The binder covers a patch of RNA 2',3'-cyclic phosphodiesterase from Spirochaetota made of neighbouring strands and the loops around them. An exposed tryptophan lies on the strands, with acidic side chains, lysines and prolines nearby.

Target sequence: MGKRLFLALSPDEESRRRIERYAESLHGALKAYQPRWIKPELYHLTLHFFGDVEESALSLLEESFSALSGSLSPSLLTLEELLFLPSLRKPRVLTLRFSSEPAGAFGPILEKVQTDAQGDPKPWLPHLSLARFKDHRANRWPTAVLKPKQDFPKPPKLWFEPTSIELMESFLSPAGPRYEIRKSFRFAPKNFA

Starting binder: MKTEEEKFKEELKQMRKQLERLLDAKEDAKGNKEKEDIVIYYLQLFLKQLIKFIERNKKFLGL

Predicted starting complex, target first:
């Protein structure tokens, strides 16, 4: 039986609390949409989802990423906007989109995990899920037109520096998903001038 | 296909946005030494990026 694995970045505790407070400020405006709010302890930004990984491949996967520990340059993540994905009309996920500084900071690890050598790698646009919505076919979606800049508080001017990349295992349960860290991989030390 | 001028304008726009974000982070970090040190590091990286941008684009900058 395979293990559900993904690479992720986690906000620090202060940032996690600020994101939680912002999510709470959205509850009134989104009440009619009956969102399933993600618990703050589950907040993360996914770098890559491996899906089901066979037990026999786990050691090699972990070793390959352990070799990267200390070699990736650190980055700053800055909150940009609130997004409804895939669209405002029929959203499945409510997210916060982040930018990274430097812009290409995660390129090397993304190239390693994607294994697509046929074209230029696409920039990773990190996002953090705040809530999920039920399948629009099963739910009556309110007909009111959402105008995010008018209908919602602006996201806070929030930034954080992730301290590690985590290889996470996902467990499905009736109570929702649960994550466990299998390995953490540190960024290279900052080179202060 | 983007021209050299269009690539220059797009890169300049992205650098301006990047600087605006870093200046906002600097203001948010005020009074917290650890956060200030973090933001200073990324401002230094930005300044190095800006120097390289200027060197690459002298003809569009009149240099």
């Amino acid at each position: 039986m395979g293990k559900r694995l993904f690479l992720a970045l986690s906000p620090d505790e202060e940032s996690r609390r600020r994101i939680e407070r912002y999510a709470e400020s959205l509850h009134g405006a989104l009440k009619a949409y009956q969102p399933r709010w993600i618990k703050p302890e589950l907040y993360h930004l996914t770098l890559h989802f491996f899906g089901d990984v066979e037990e026999s491949a786990l050691s090699l996967l972990e070793e390959s990423f352990s070799a990267l520990s200390g070699s990736l340059s650190p980055s700053l993540l800055t909150l940009e906007e609130l997004l409804f994905l895939p669209s405002l009309r029929k959203p499945r996920v409510l997210t916060l989109r982040f930018s990274s500084e430097p812009a290409g900071a995660f390129g090397p690890i993304l190239e390693k995990v994607q294994t697509d050598a046929q074209g230029d790698p696409k920039p990773w646009l990190p996002h953090l899920s705040l809530a999920r919505f039920k399948d629009h076919r099963a739910n009556r979606w309110p007909t009111a037109v959402l105008k995010p800049k008018q209908d919602f508080p602006k996201p806070p001017k929030l930034w954080f520096e992730p301290t590690s990349i985590e290889l996470m295992e996902s467990f499905l349960s009736p109570a929702g998903p649960r994550y466990e860290i299998r390995k953490s991989f540190r960024f290279a030390p900052k080179n202060f001038a | 296909m983007k021209t050299e001028e269009e690539k220059f304008k797009e890169e300049l726009k992205q650098m301006r946005k990047q600087l605006e974000r870093l200046l906002d982070a600097k203001e948010d970090a005020k009074g917290n030494k650890e956060k200030e040190d973090i933001v200073i590091y990324y401002l230094q990286l930005f300044l190095k990026q800006l120097i390289k941008f200027i060197e690459r684009n002298k003809k569009f900058l009149g240099l």

The binder lays two helices across this surface. From helix 1, R21 reaches the target's E80 and E101, D24 pairs with its K157, and A25 and D28 meet its W159. From helix 2, K35, I38 and V39 also touch W159, while Y41 and Y42 lie against the loops. All structures and effects here come from prediction, and none has been confirmed by experiment. Each variant is compared with the template, the best design up to that point.

## Variant 1: R21I

R21I is predicted to diminish binding sharply. In the template, the binder's R21 lies across the target's T78, forms salt bridges with E80 and E101, and hydrogen-bonds to S99. With isoleucine, the model cannot place the binder reliably. A short hydrocarbon side chain offers these polar groups neither charge nor hydrogen bonds, which probably explains the loss.

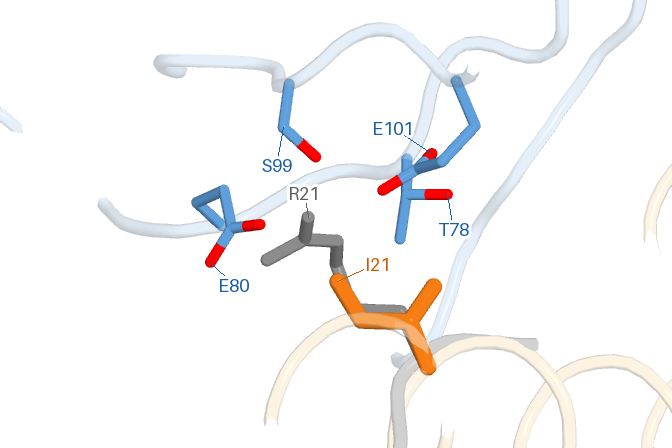
R21I, overlaid on the template's pose near target T78, E80, S99 and E101, with the old side chain gray, the new one orange and target residues blue. Throughout, dashed lines are the polar contacts of just the one model drawn; the description keeps to bonds found in a majority of the models.

## Variant 2: R21K+A25L+K35R

R21K+A25L+K35R scores above the starting design and becomes the template. Lysine at binder position 21 keeps the salt bridges to the target's E80 and E101 and the hydrogen bond to S99. L25 rests against W159 as the alanine did, with more hydrophobic surface to offer the ring. R35 also stays on W159 and near the target's like-charged R18, but lacks the old salt bridge to E14. The leucine is a plausible source of the gain, though no edit is isolated.

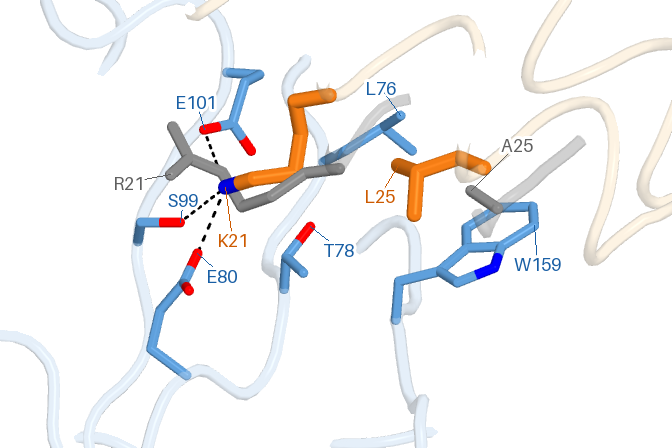
R21K and A25L with target L76, T78, E80, S99, E101 and W159.

## Variant 3: Q18R

With Q18R, computed binding goes up, and the edit is carried forward. The binder's Q18 only grazes the target's E101 and P102, whereas arginine forms a salt bridge with E101. The binder's K21 gives up E101 and stays with E80, and its Y42 gains contact with E101. Each glutamate now has its own positive partner, which may be better than sharing one lysine.

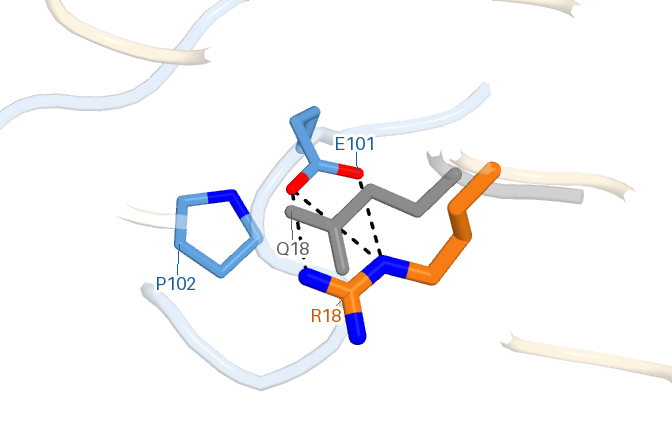
Q18R beside target E101 and P102.

## Variant 4: K21R

Restoring arginine with K21R leaves computed binding about level, so the template keeps lysine. Either side chain lies against the target's T78, pairs with E80 and hydrogen-bonds to S99. The position seems to need a long, positive hydrogen-bond donor, and both fit that description.

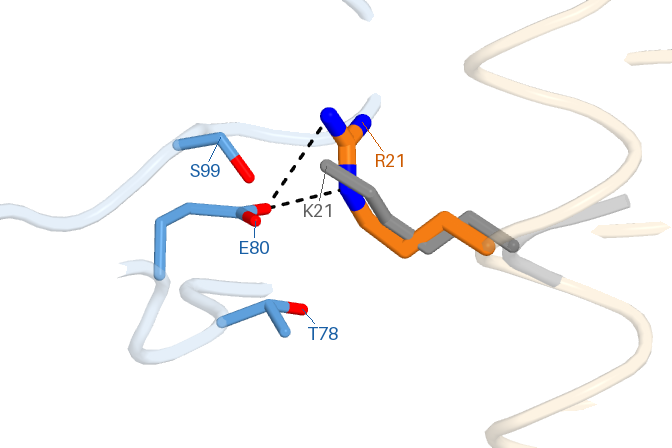
K21R with target T78, E80 and S99.

## Variant 5: K48Q

K48Q scores about the same as the template and is not kept. The binder's K48 donates a hydrogen bond to the backbone of A193, the target's last residue, while glutamine makes no lasting contact. A bond to a chain end, probably mobile and exposed to water, appears to be worth little.

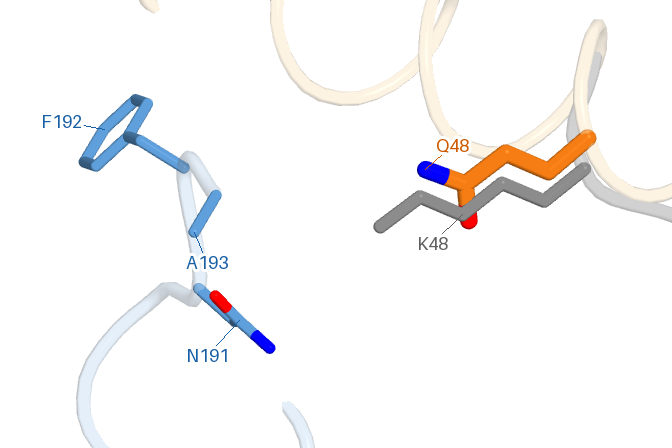
K48Q near target N191, F192 and A193.

## Variant 6: L25Y

By the model, L25Y makes the binder far less likely to bind. The template's L25 sits against the target's W159, and with tyrosine there is no dependable arrangement of the complex. Aromatic rings often pair well with tryptophan, but this one may be too bulky for the space between helix 1 and the strands.

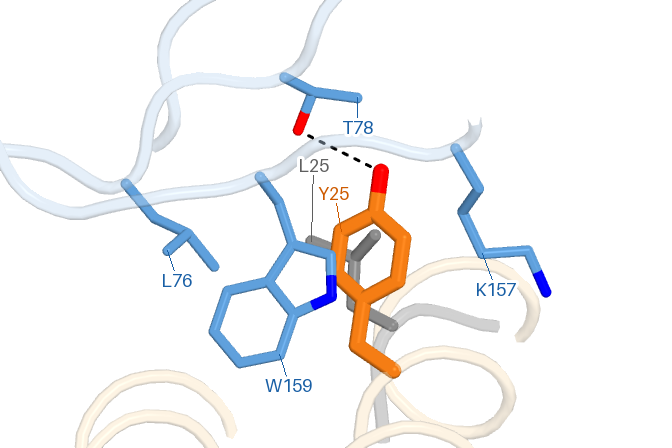
L25Y among target L76, T78, K157 and W159.

## Variant 7: R35N+K48R+Q49M

R35N+K48R+Q49M scores far below the template. The binder's N35 still touches the target's W159 and no longer sets a positive charge near the target's R18. R48 loses the backbone bond to A193, and M49 loses the glutamine's faint contact with P102. The binder's A29 also leaves W159. Shortening residue 35 may cover the tryptophan less well, but these modest changes do not clearly explain so large a drop.

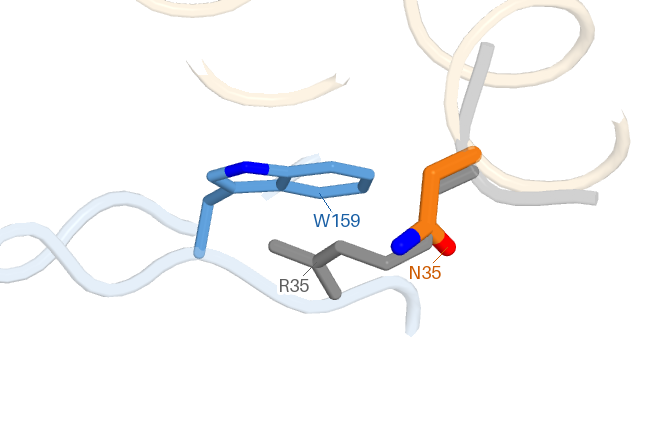
R35N next to target W159.

## Variant 8: L25V+R35E+K48Q

Computed binding falls steeply with L25V+R35E+K48Q. The model finds no trustworthy placement, so only the old contacts can be read. K48Q alone is neutral, which points toward binder positions 25 and 35, both on the target's W159. Valine is shorter than leucine and less suited to a helix, and glutamate reverses a charge beside the ring. Either or both could be responsible.

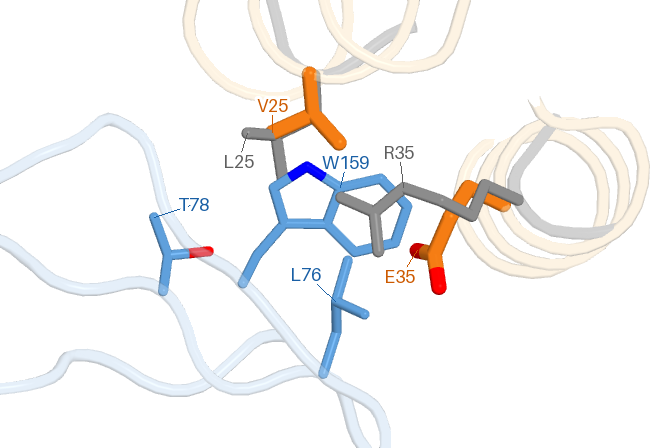
L25V and R35E, overlaid on the template's pose, with target L76, T78 and W159.

## Variant 9: L25E

L25E is predicted to impair binding severely. The binder loses its well-defined position once the leucine against the target's W159 is replaced. A carboxylate here would likely be partly buried beside the ring, shedding water at a cost that its surroundings do not repay.

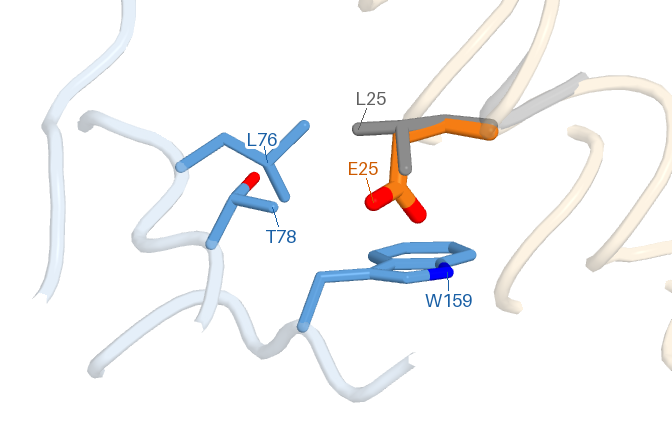
L25E, overlaid on the template's pose, near target L76, T78 and W159.

## Variant 10: E5K+K21R+I38S

E5K+K21R+I38S brings no appreciable change in computed binding, and the template stands. Binder residue 5 stays clear of the target, and R21 repeats the lysine's contacts. I38 lies against the target's W159 and E161, whereas S38 hydrogen-bonds to E161 and K190. Position 38 apparently borders both nonpolar and polar surface, so hydrogen bonds may make up for lost packing.

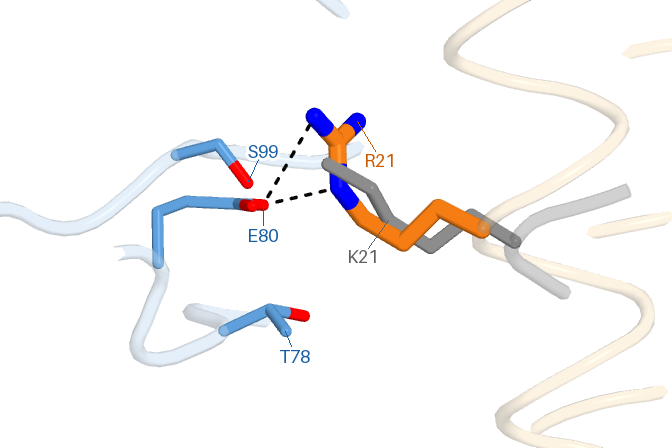
K21R with target T78, E80 and S99.

## Variant 11: A29S

A29S neither raises nor lowers computed binding to speak of, and is left behind. The binder's A29 touches the target's W159, and serine does not. The binder's D28 loses its hydrogen bond to W159 while R35 gains one to that residue's backbone, so the changes may roughly cancel.

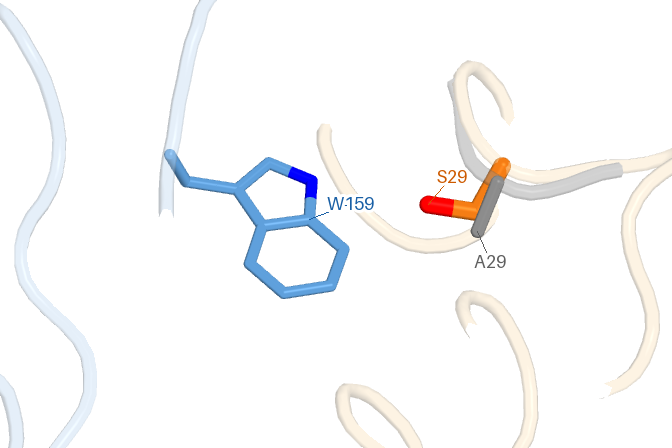
A29S beside target W159.

## Variant 12: Y41M

Y41M sends computed binding far down. The binder's Y41 spreads over K190, N191 and F192 in the target's tail and hydrogen-bonds to the backbone of N191. Methionine keeps only K190, and the binder's Y42 also loses E101 and P102. The broad ring and its hydroxyl seem to hold the tail and steady helix 2 in a way that a thin, flexible chain cannot.

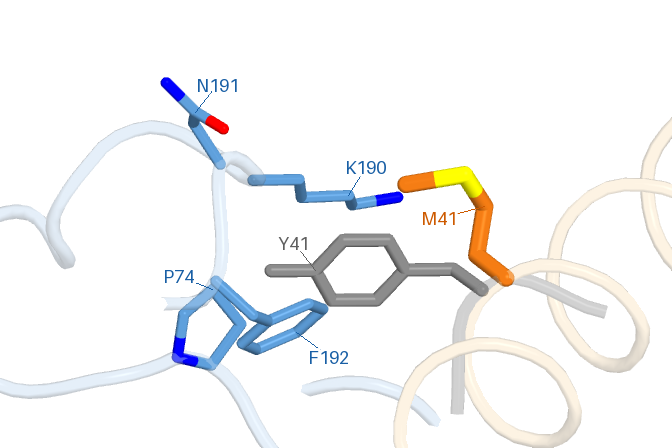
Y41M with target P74, K190, N191 and F192.

## Variant 13: V39F

The V39F variant is much less likely to bind, according to the model. The binder's V39 nestles against the target's W159, but the larger phenylalanine makes no persistent contact with the target. A29 also comes off W159, although D28 gains contact with it and R35 pairs with the target's E14. The ring probably does not fit where valine does and disturbs its neighbours.

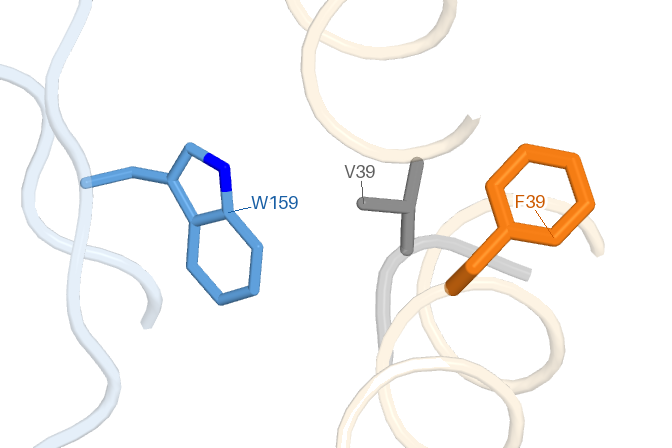
V39F next to target W159.

## Variant 14: D24Y

D24Y is predicted to diminish binding. The binder's D24 both touches the target's K157 and forms a salt bridge with it. Tyrosine keeps the contact but has no charge, which suggests that the ion pair is what makes aspartate useful here.

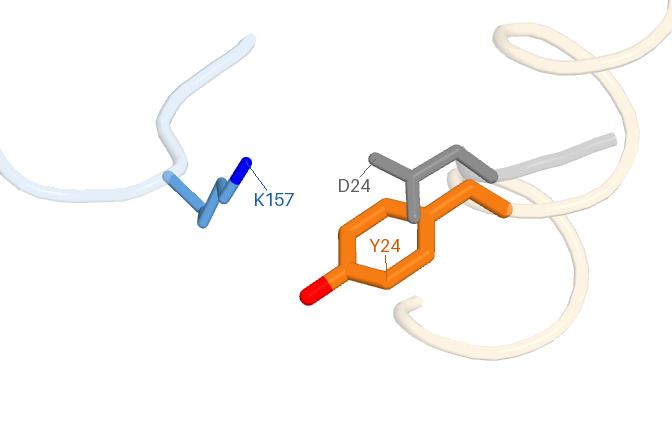
D24Y beside target K157.

## Variant 15: L25E+I38R+V39M

L25E+I38R+V39M scores well below the template, a large drop. All three original binder side chains touch the target's W159, with I38 also reaching E161, and without them the model settles on no reliable complex. L25E does this by itself, so the variant says little about R38 or M39 except that they do not rescue it.

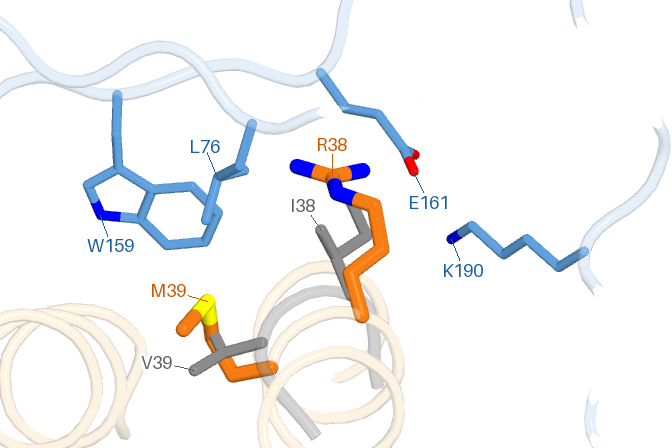
I38R and V39M, overlaid on the template's pose, with target L76, W159, E161 and K190.

## Variant 16: L25F+Y42I+K48R

L25F+Y42I+K48R is predicted to impair binding heavily. The binder's Y42 touches the target's P74, S75, L76, E101, P102 and E161, and hydrogen-bonds to E161 and the backbone of S75. Isoleucine retains only S75, L76 and E101, with no hydrogen bonds. F25 reaches L76 and T78 as well as W159, and R48 lets go of A193. Losing the tyrosine is a likely cause, but a ring at position 25 also fares badly in L25Y, so the blame cannot be divided.

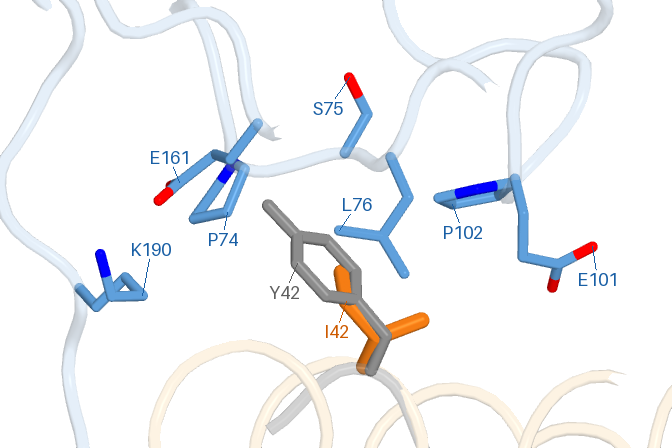
Y42I among target P74, S75, L76, E101, P102, E161 and K190.

## Variant 17: K21R+L25N+Q44G

K21R+L25N+Q44G is predicted to boost binding and becomes the template. The binder's N25 still touches the target's W159 and adds hydrogen bonds to T78 and K157. R21 keeps the lysine's interactions and lies more closely along E80 and S99, while G44 gives up a marginal contact with F192. K21R alone is neutral, so asparagine is an attractive explanation, although it is not separated from the other edits. Compact and uncharged, it can satisfy polar neighbours without tyrosine's bulk or glutamate's charge.

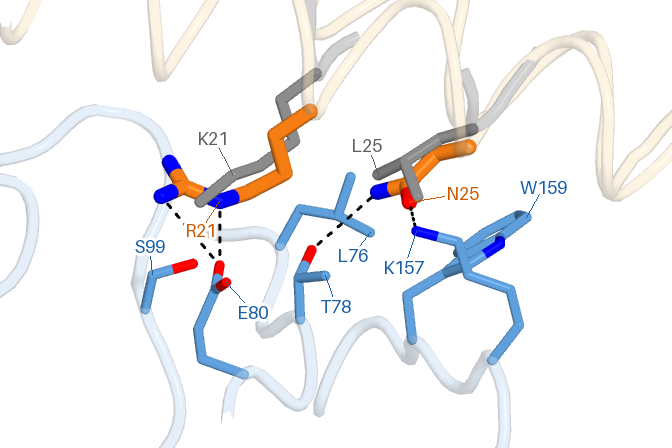
K21R and L25N with target L76, T78, E80, S99, K157 and W159.

## Variant 18: Q49S

Computed binding is essentially unchanged by Q49S, which is not adopted. The binder's Q49 only brushes the target's P102, and serine falls short of it. Elsewhere, the binder's D37 and I38 gain contact with F192 while I38 leaves W159, with no net effect. Position 49 appears peripheral.

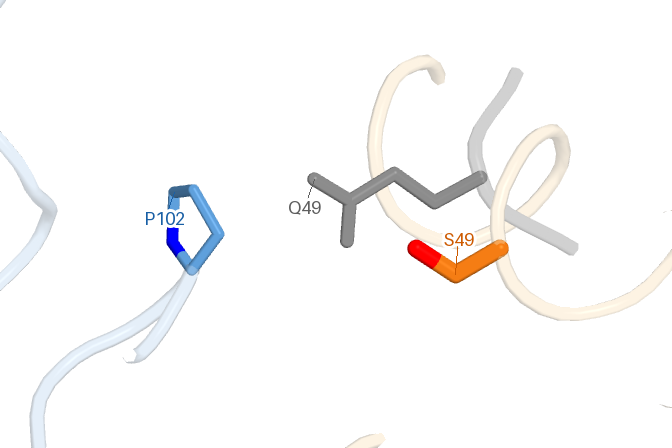
Q49S near target P102.

## What the target asks of a binder

The best design is variant 17, which differs from the start by Q18R+A25N+K35R+Q44G. It scores far above the starting design, and its interface is predicted with confidence.

Final binder: MKTEEEKFKEELKQMRKRLERLLDNKEDAKGNKEREDIVIYYLGLFLKQLIKFIERNKKFLGL

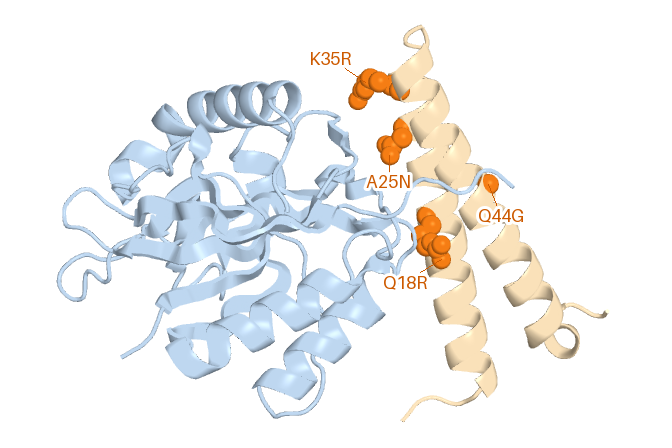
The final complex, with the target pale blue, the binder pale orange and the side chains that differ from the start as orange spheres.

The predictions favor charges on helix 1 that complement the target: arginine at binder position 18 for E101, arginine or lysine at 21 for E80 and S99, and aspartate at 24 for K157. Around the target's W159 they favor a close fit, with valine at 39 and a compact, uncharged residue at 25, where the best design's asparagine also bonds to T78 and K157. Arginine at 35 accompanies the better designs, though it is never tested alone. On helix 2, they favor keeping Y41 against the target's tail and, on less direct evidence, Y42 between P74, P102 and E161.

Binder positions 29, 48 and 49 tolerate the small polar edits tried singly, and 38 appears to accept serine. The changes to avoid, by the model, are removing the charge at 21 or 24, putting an acid at 25, forcing an aromatic ring into 25 or 39, and trading either interface tyrosine for an aliphatic side chain.